Q: The target is the guanylate kinase-like domain of human CARD11: RRRPVLFTPTVLAKTLVQRLLNSGGAMEFTICKSDIVTRDEFLRRQKTETIIYSREKNPNAFECIAPANIEAVAAKNKHCLLEAGIGCTRDLIKSNIYPIVLFIRVCEKNIKRFRKLLPRPETEEEFLRVCRLKEKELEALPCLYATVEPDMWGSVEELLRVVKDKIG
The starting minibinder is: SDEEDERDAQDADLPMDELAFKFLELVEGDQMRAVRWAASVARAPGGRARVQEAADRARRLLAMDPDMVDAVDIVMKRVEERLAQ

The predicted pose of the binder on its target:
Amino acid sequence: RRRPVLFTPTVLAKTLVQRLLNSGGAMEFTICKSDIVTRDEFLRRQKTETIIYSREKNPNAFECIAPANIEAVAAKNKHCLLEAGIGCTRDLIKSNIYPIVLFIRVCEKNIKRFRKLLPRPETEEEFLRVCRLKEKELEALPCLYATVEPDMWGSVEELLRVVKDKIG
Amino acid sequence: SDEEDERDAQDADLPMDELAFKFLELVEGDQMRAVRWAASVARAPGGRARVQEAADRARRLLAMDPDMVDAVDIVMKRVEERLAQ
Repeated sequence: RRRPVLFTPTVLAKTLVQRLLNSGGAMEFTICKSDIVTRDEFLRRQKTETIIYSREKNPNAFECIAPANIEAVAAKNKHCLLEAGIGCTRDLIKSNIYPIVLFIRVCEKNIKRFRKLLPRPETEEEFLRVCRLKEKELEALPCLYATVEPDMWGSVEELLRVVKDKIG
Repeated sequence: SDEEDERDAQDADLPMDELAFKFLELVEGDQMRAVRWAASVARAPGGRARVQEAADRARRLLAMDPDMVDAVDIVMKRVEERLAQ
């Protein structure tokens, strides 16, 4: 069964997911769809299910992703593109779901490639600190992750090729 | 649960970078869990200001993603509602 895919840092994930789907990847990949439920149903699910992702859309409409949503994509023999932070990895593993985690390394040498994704130049140092904390968290996780190093790519097309190769 | 809230309140003593990182991690995933956690942290002495700083940092880092900035705003709105009760 094909495993769900998580990208980190999360700020990069939305762009990569869109590019993977747009590059003819829709036969291989699909975004993990969330359920839309009422507030009362969401609160009930929190007590009976592991919640991987949640977002309030309005006071009575909540998005959520549970392991069953991920398994539904795997049943279609596609890679589930999971738009959630890596913080959900422990809950996934407890549910016997072992994600492919891809860390896109950001360092001082390559941060300029990401400036269109960063809101202001003054946040670069703060973003680099978060990236270092993300890497430390990955090292502590009970799953393997793959790193996309700066020297593996120089264009978005090359990045997508490296990413697809590491997913398999 | 009251026991989960008490465990969350222990995070009020985290260094600021770690507190802000945990806020960001929760908002990037289980946002309703983020509300519960942040409200528990905010109840500790000085905690409101520290949770507000964590939210400010998250907004700066997520500013290119309007949906995520909205998520931070909703989380903080729900935190303030819980604190007012």
Where do they meet?

A: Binder helix 2 lies against target V130, L133, K134 and E137, then reaches the backbone around G85. The turn into binder helix 3 meets the target strand at S54, while helices 4 and 5 reach target E126, K14 and E56. All structures and outcomes here come from computation, not experiment.

Q: What does D17->W/E25->Y/L61->Y do?

A: Binder D17 grazes target R129 and L133, E25 pairs with target K134, and L61 rests on target E126 and F127. The variant ranks far worse. All three aromatics find packing, but the position 25 salt bridge disappears, as does binder E28's hydrogen bond to target T10. Their combined bulk may unseat helix 2.

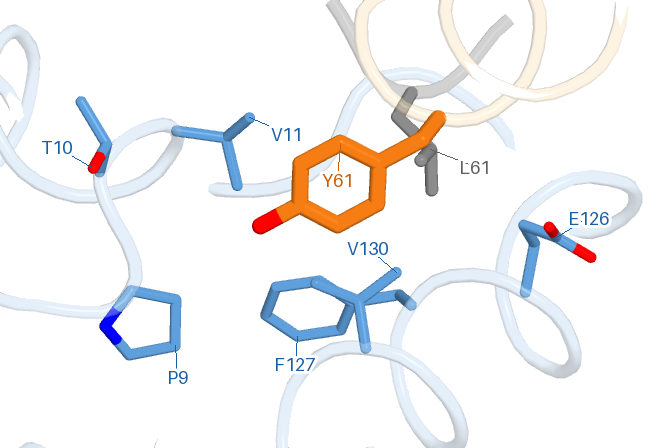
L61->Y, with the old side chain gray, the new one orange, and target residues including V11, E126, F127 and V130 blue. In every panel, a dashed line is a polar contact in that particular model; only those that persist from model to model count as bonds in the text.

Q: And E25->D/G29->S/D30->N?

A: Besides pairing with target K134, binder E25 sits near the like-charged E137. Binder G29 and D30 hydrogen-bond to target S54. This combination ranks better and becomes the parent sequence. The S54 bonds persist, and each new side chain bonds to target backbone: D25 to I86 and G87, S29 to G85, and N30 to I51. Short polar groups probably secure the turn, though no single mutation can take the credit.

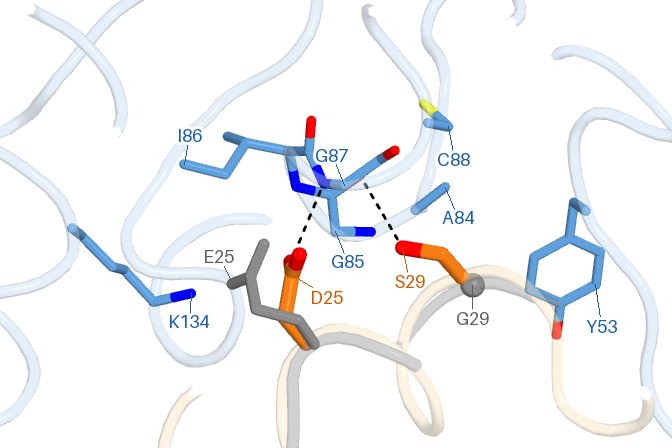
G29->S and E25->D beside target G85, I86, G87 and K134.

Q: What about D25->H alone?

A: Binder D25 hydrogen-bonds to the backbone of target I86 and G87. With histidine, the design ranks worse. The ring touches both residues without those bonds, and binder S29, N30 and Q31 lose hydrogen bonds too. A compact carboxylate seems better suited to this backbone.

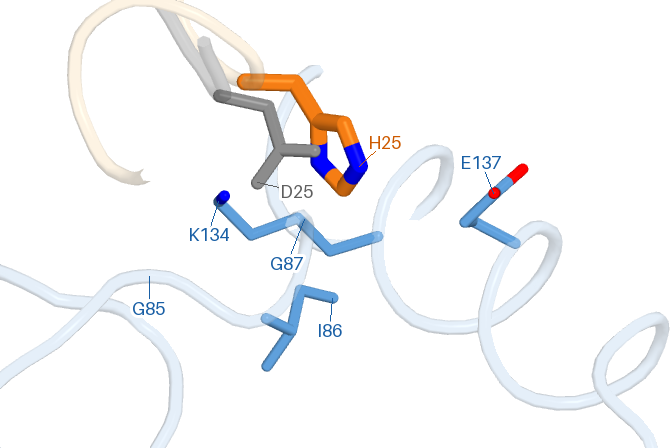
D25->H near target I86, G87, K134 and E137.

Q: How does Q31->T/M68->L fare?

A: Binder Q31 bonds to target S54 and E56 and lies against R55 and E56, while binder M68 has no lasting contact. The pair ranks slightly worse. T31 retains much of the strand contact, and L68 only brushes target T10 and R55. Binder D25 and N30 lose bonds to target I86 and I51, respectively, which may account for the dip.

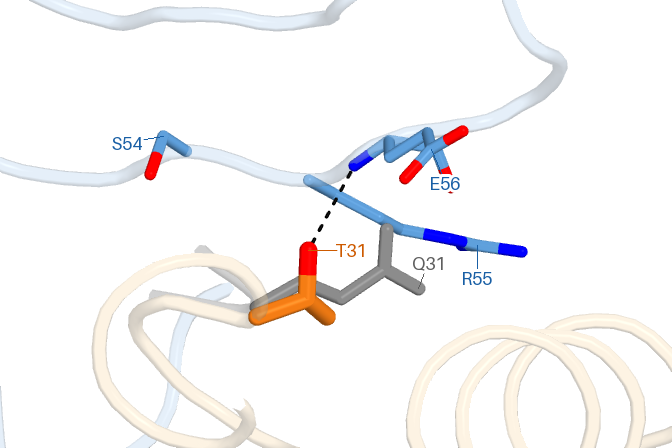
Q31->T against target S54, R55 and E56.

Q: What happens with M32->L/D67->E/I74->V?

A: Binder M32 nestles against target F42 and F62, D67's backbone bonds to target R55, and I74 touches target E56. The ranking hardly moves. L32 trades target F62 for Q46, E67 forms a salt bridge with R55, and V74 still reaches E56. These look like roughly even exchanges.

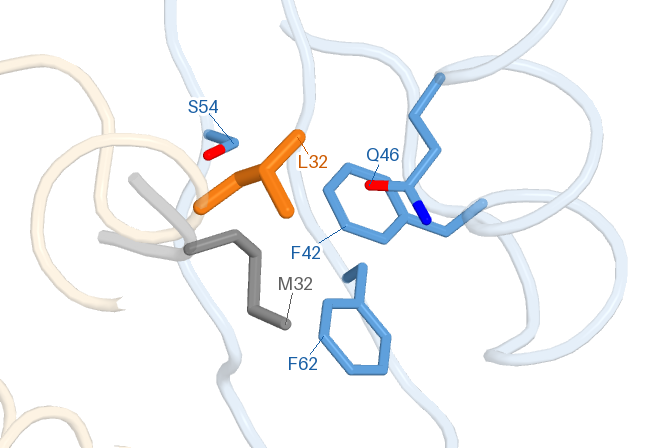
M32->L among target F42, Q46, S54 and F62.

Q: And with E28->L/R57->K?

A: Binder E28 bonds to target T10 and G85 and pairs with K134. Binder R57 leans on target E126, near the positive R129. This variant ranks about level with the parent sequence. L28 swaps polar bonds for packing against target T10 and V11, while K57 gains a salt bridge to E126. One change may offset the other.

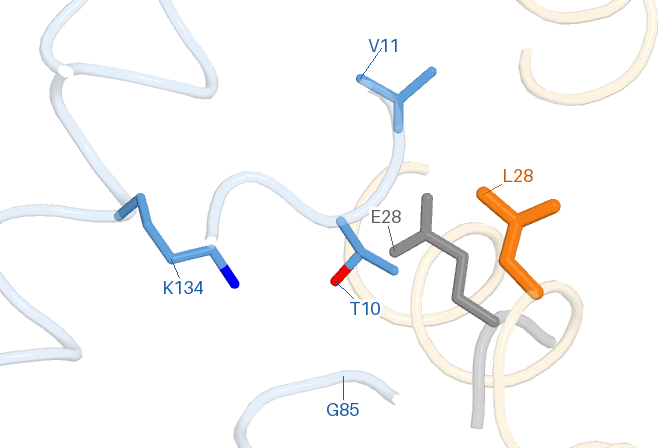
E28->L with target T10, V11, G85 and K134.

Q: What does F21->V do by itself?

A: Binder F21 covers target L133, K134 and E137. Valine ranks about the same, so the parent sequence stays. V21 sits against target V130 and L133, suggesting that a small hydrophobic group is enough for this patch.

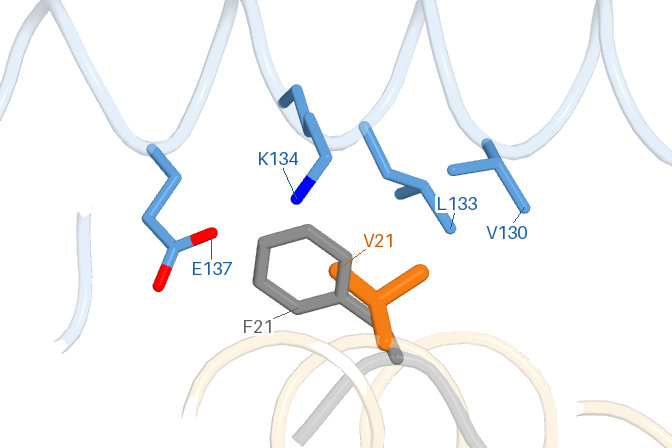
F21->V facing target V130, L133, K134 and E137.

Q: How about Q31->Y/R57->Y/D65->E?

A: Binder Q31 follows the target strand from S54 to E56, R57 touches target E126, and D65 pairs with target K14. Together these mutations rank worse. Y31 adds contact with target F42 and F62, and Y57 bonds to target R129, but E65 leaves K14 for target V11. Binder D25 also loses its bond to target I86. The lost polar contacts may outweigh the added packing.

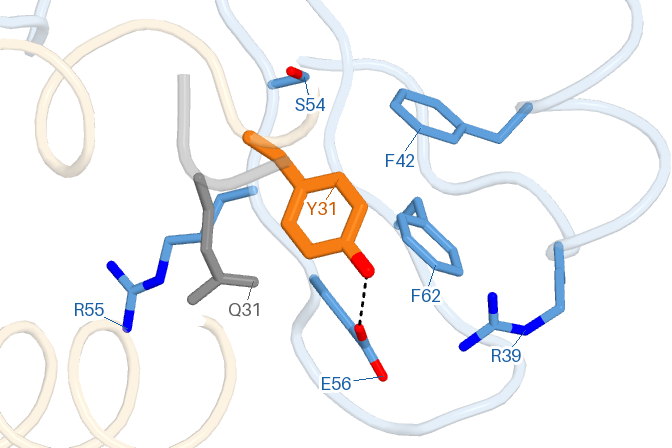
Q31->Y amid target F42, S54, R55, E56 and F62.

Q: And D17->L/D65->E?

A: In the parent sequence, binder D17 and D65 form salt bridges with target R129 and K14, respectively. The ranking is essentially unchanged. Both bridges go, but L17 lies across target E126, R129 and L133, perhaps compensating. Losing the K14 pairing evidently need not lower a design's rank.

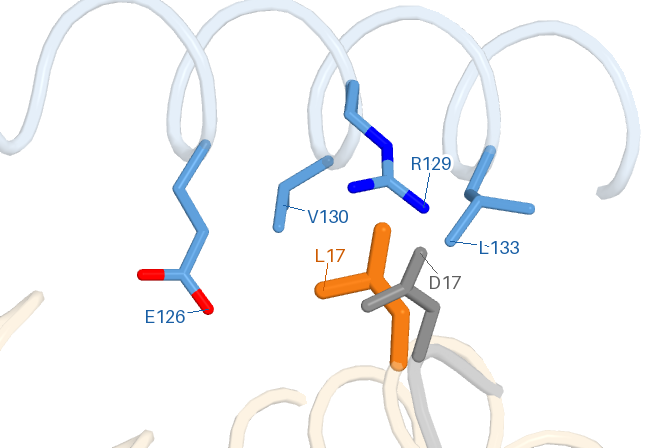
D17->L beside target E126, R129, V130 and L133.

Q: What if F21->V/Q31->T are combined?

A: Binder F21 still rests on target L133, K134 and E137, and Q31 on the target's S54 strand. The combination ranks slightly better and is the new parent sequence. V21 meets target V130 and L133, while T31 keeps bonds to S54 and E56. Binder D25 exchanges its bonds to target backbone for a salt bridge with K134. Valine alone is neutral and threonine alongside M68->L slightly unfavorable, and the contacts do not clearly explain this gain.

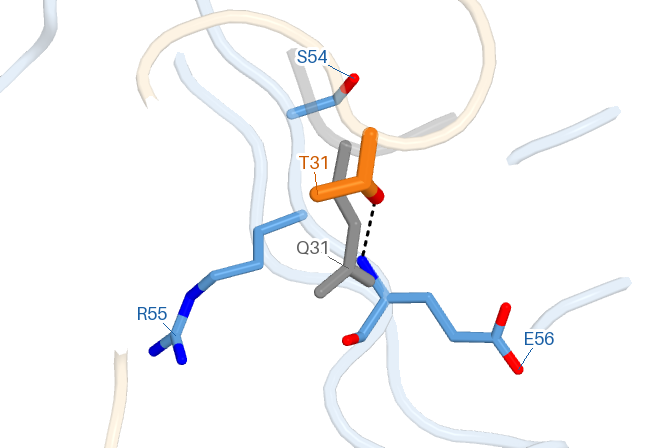
Q31->T alongside target S54, R55 and E56.

Q: What about V35->A?

A: Binder V35, in helix 3, makes no persistent contact with the target. Alanine ranks slightly better and joins the parent sequence. It has no steady contact either, but nearby binder M32 now reaches target L43, and D65 rests against target K14. The effect is presumably indirect, perhaps through how helix 3 settles.

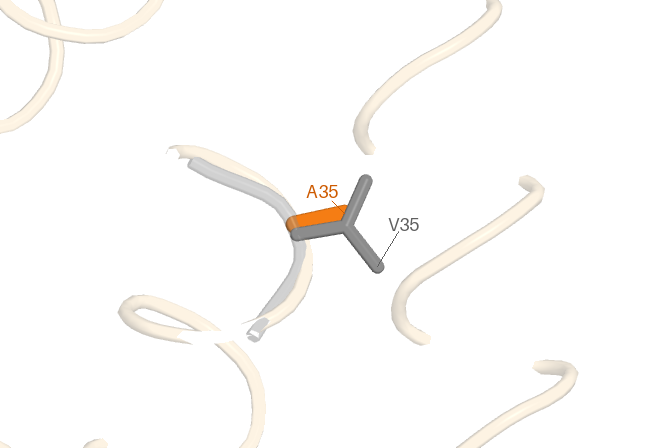
V35->A, with no target residue near enough to be drawn.

Q: How does R60->S/M64->L compare?

A: Binder R60 pairs with target E126, and M64 touches target P119. There is no real change in rank. S60 gives up the salt bridge, while L64 spreads over target L117, L118 and P119. Extra hydrophobic contact may balance the lost charge pair.

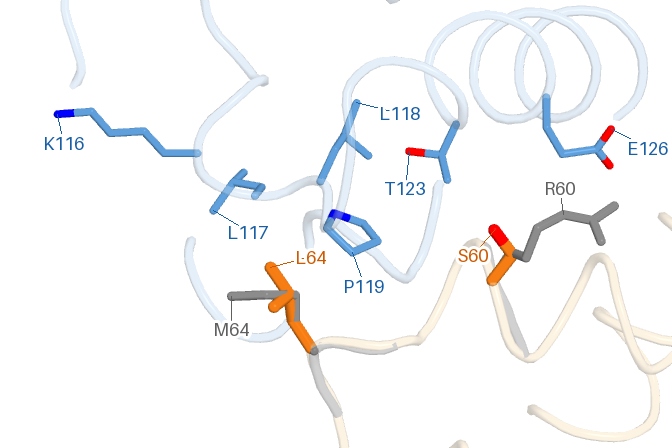
M64->L and R60->S near target L117, L118, P119, T123 and E126.

Q: And D25->R/E28->Q/I74->H?

A: In the current parent sequence, binder D25 engages both target K134 and the backbone of I86 and G87. Binder E28 bonds to target T10 and G85, and I74 lies on target E56 and K57. The variant ranks worse. R25 pairs with target E137 but lacks aspartate's bonds, Q28 loses the T10 hydrogen bond, and H74 bonds to the E56 backbone. Bulk at position 25 is a plausible cause, as with histidine, though it is not isolated here.

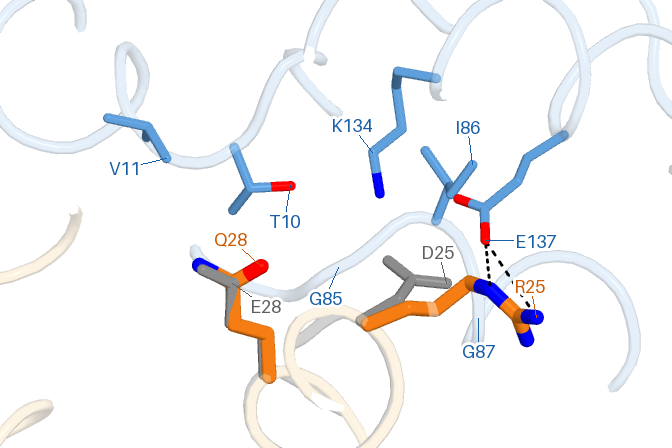
D25->R and E28->Q with target T10, G85, I86, G87, K134 and E137.

Q: What does E18->F/S29->V/T31->Y do?

A: Binder E18 touches target L133, S29 touches target G87, and both S29 and T31 pair with the backbone of target S54. This set ranks worse than the parent sequence. F18 stays on L133, and V29 contacts target G85, G87 and C88. Y31 lies on target R55 and E56 without threonine's hydrogen bonds. Larger side chains may crowd the turn.

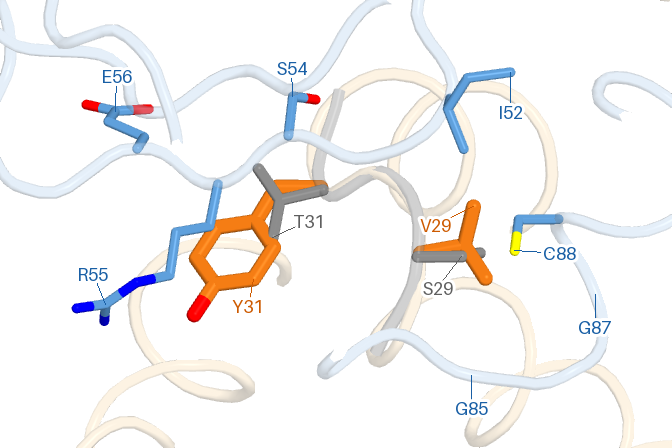
S29->V and T31->Y by target S54, R55, E56, G85, G87 and C88.

Q: Which design ranks best overall?

A: The one carrying F21->V/E25->D/G29->S/D30->N/Q31->T/V35->A. It ranks far better than the start, and its interface is predicted with confidence. Its sequence is: SDEEDERDAQDADLPMDELAVKFLDLVESNTMRAARWAASVARAPGGRARVQEAADRARRLLAMDPDMVDAVDIVMKRVEERLAQ

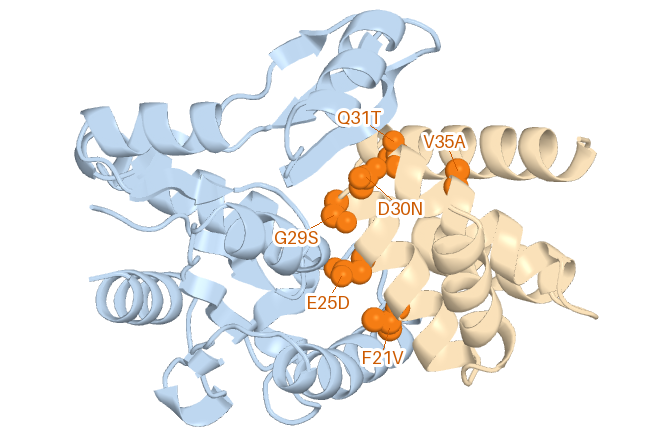
The whole final complex, with the target pale blue, the binder pale orange, and side chains that differ from the start as orange spheres.

Q: So what does this target want from a binder?

A: The predictions favor compact polar residues around the turn between helices 2 and 3. Binder D25 and S29 fit beside target G87, E28 bonds to target T10, and N30 and T31 engage the target's S54 strand. Hydrophobic side chains flank them, with V21 on target V130 and L133, and M32 on target F42, L43 and F62. Alanine is slightly preferred to valine at binder position 35.

Outlying salt bridges to target K14, E126 and R129 appear more negotiable, at least when packing is gained elsewhere. The predictions argue mainly against bulk near the turn: every variant with an aromatic or arginine at binder position 25, or tyrosine at 31, ranks worse, although only D25->H shows this in isolation.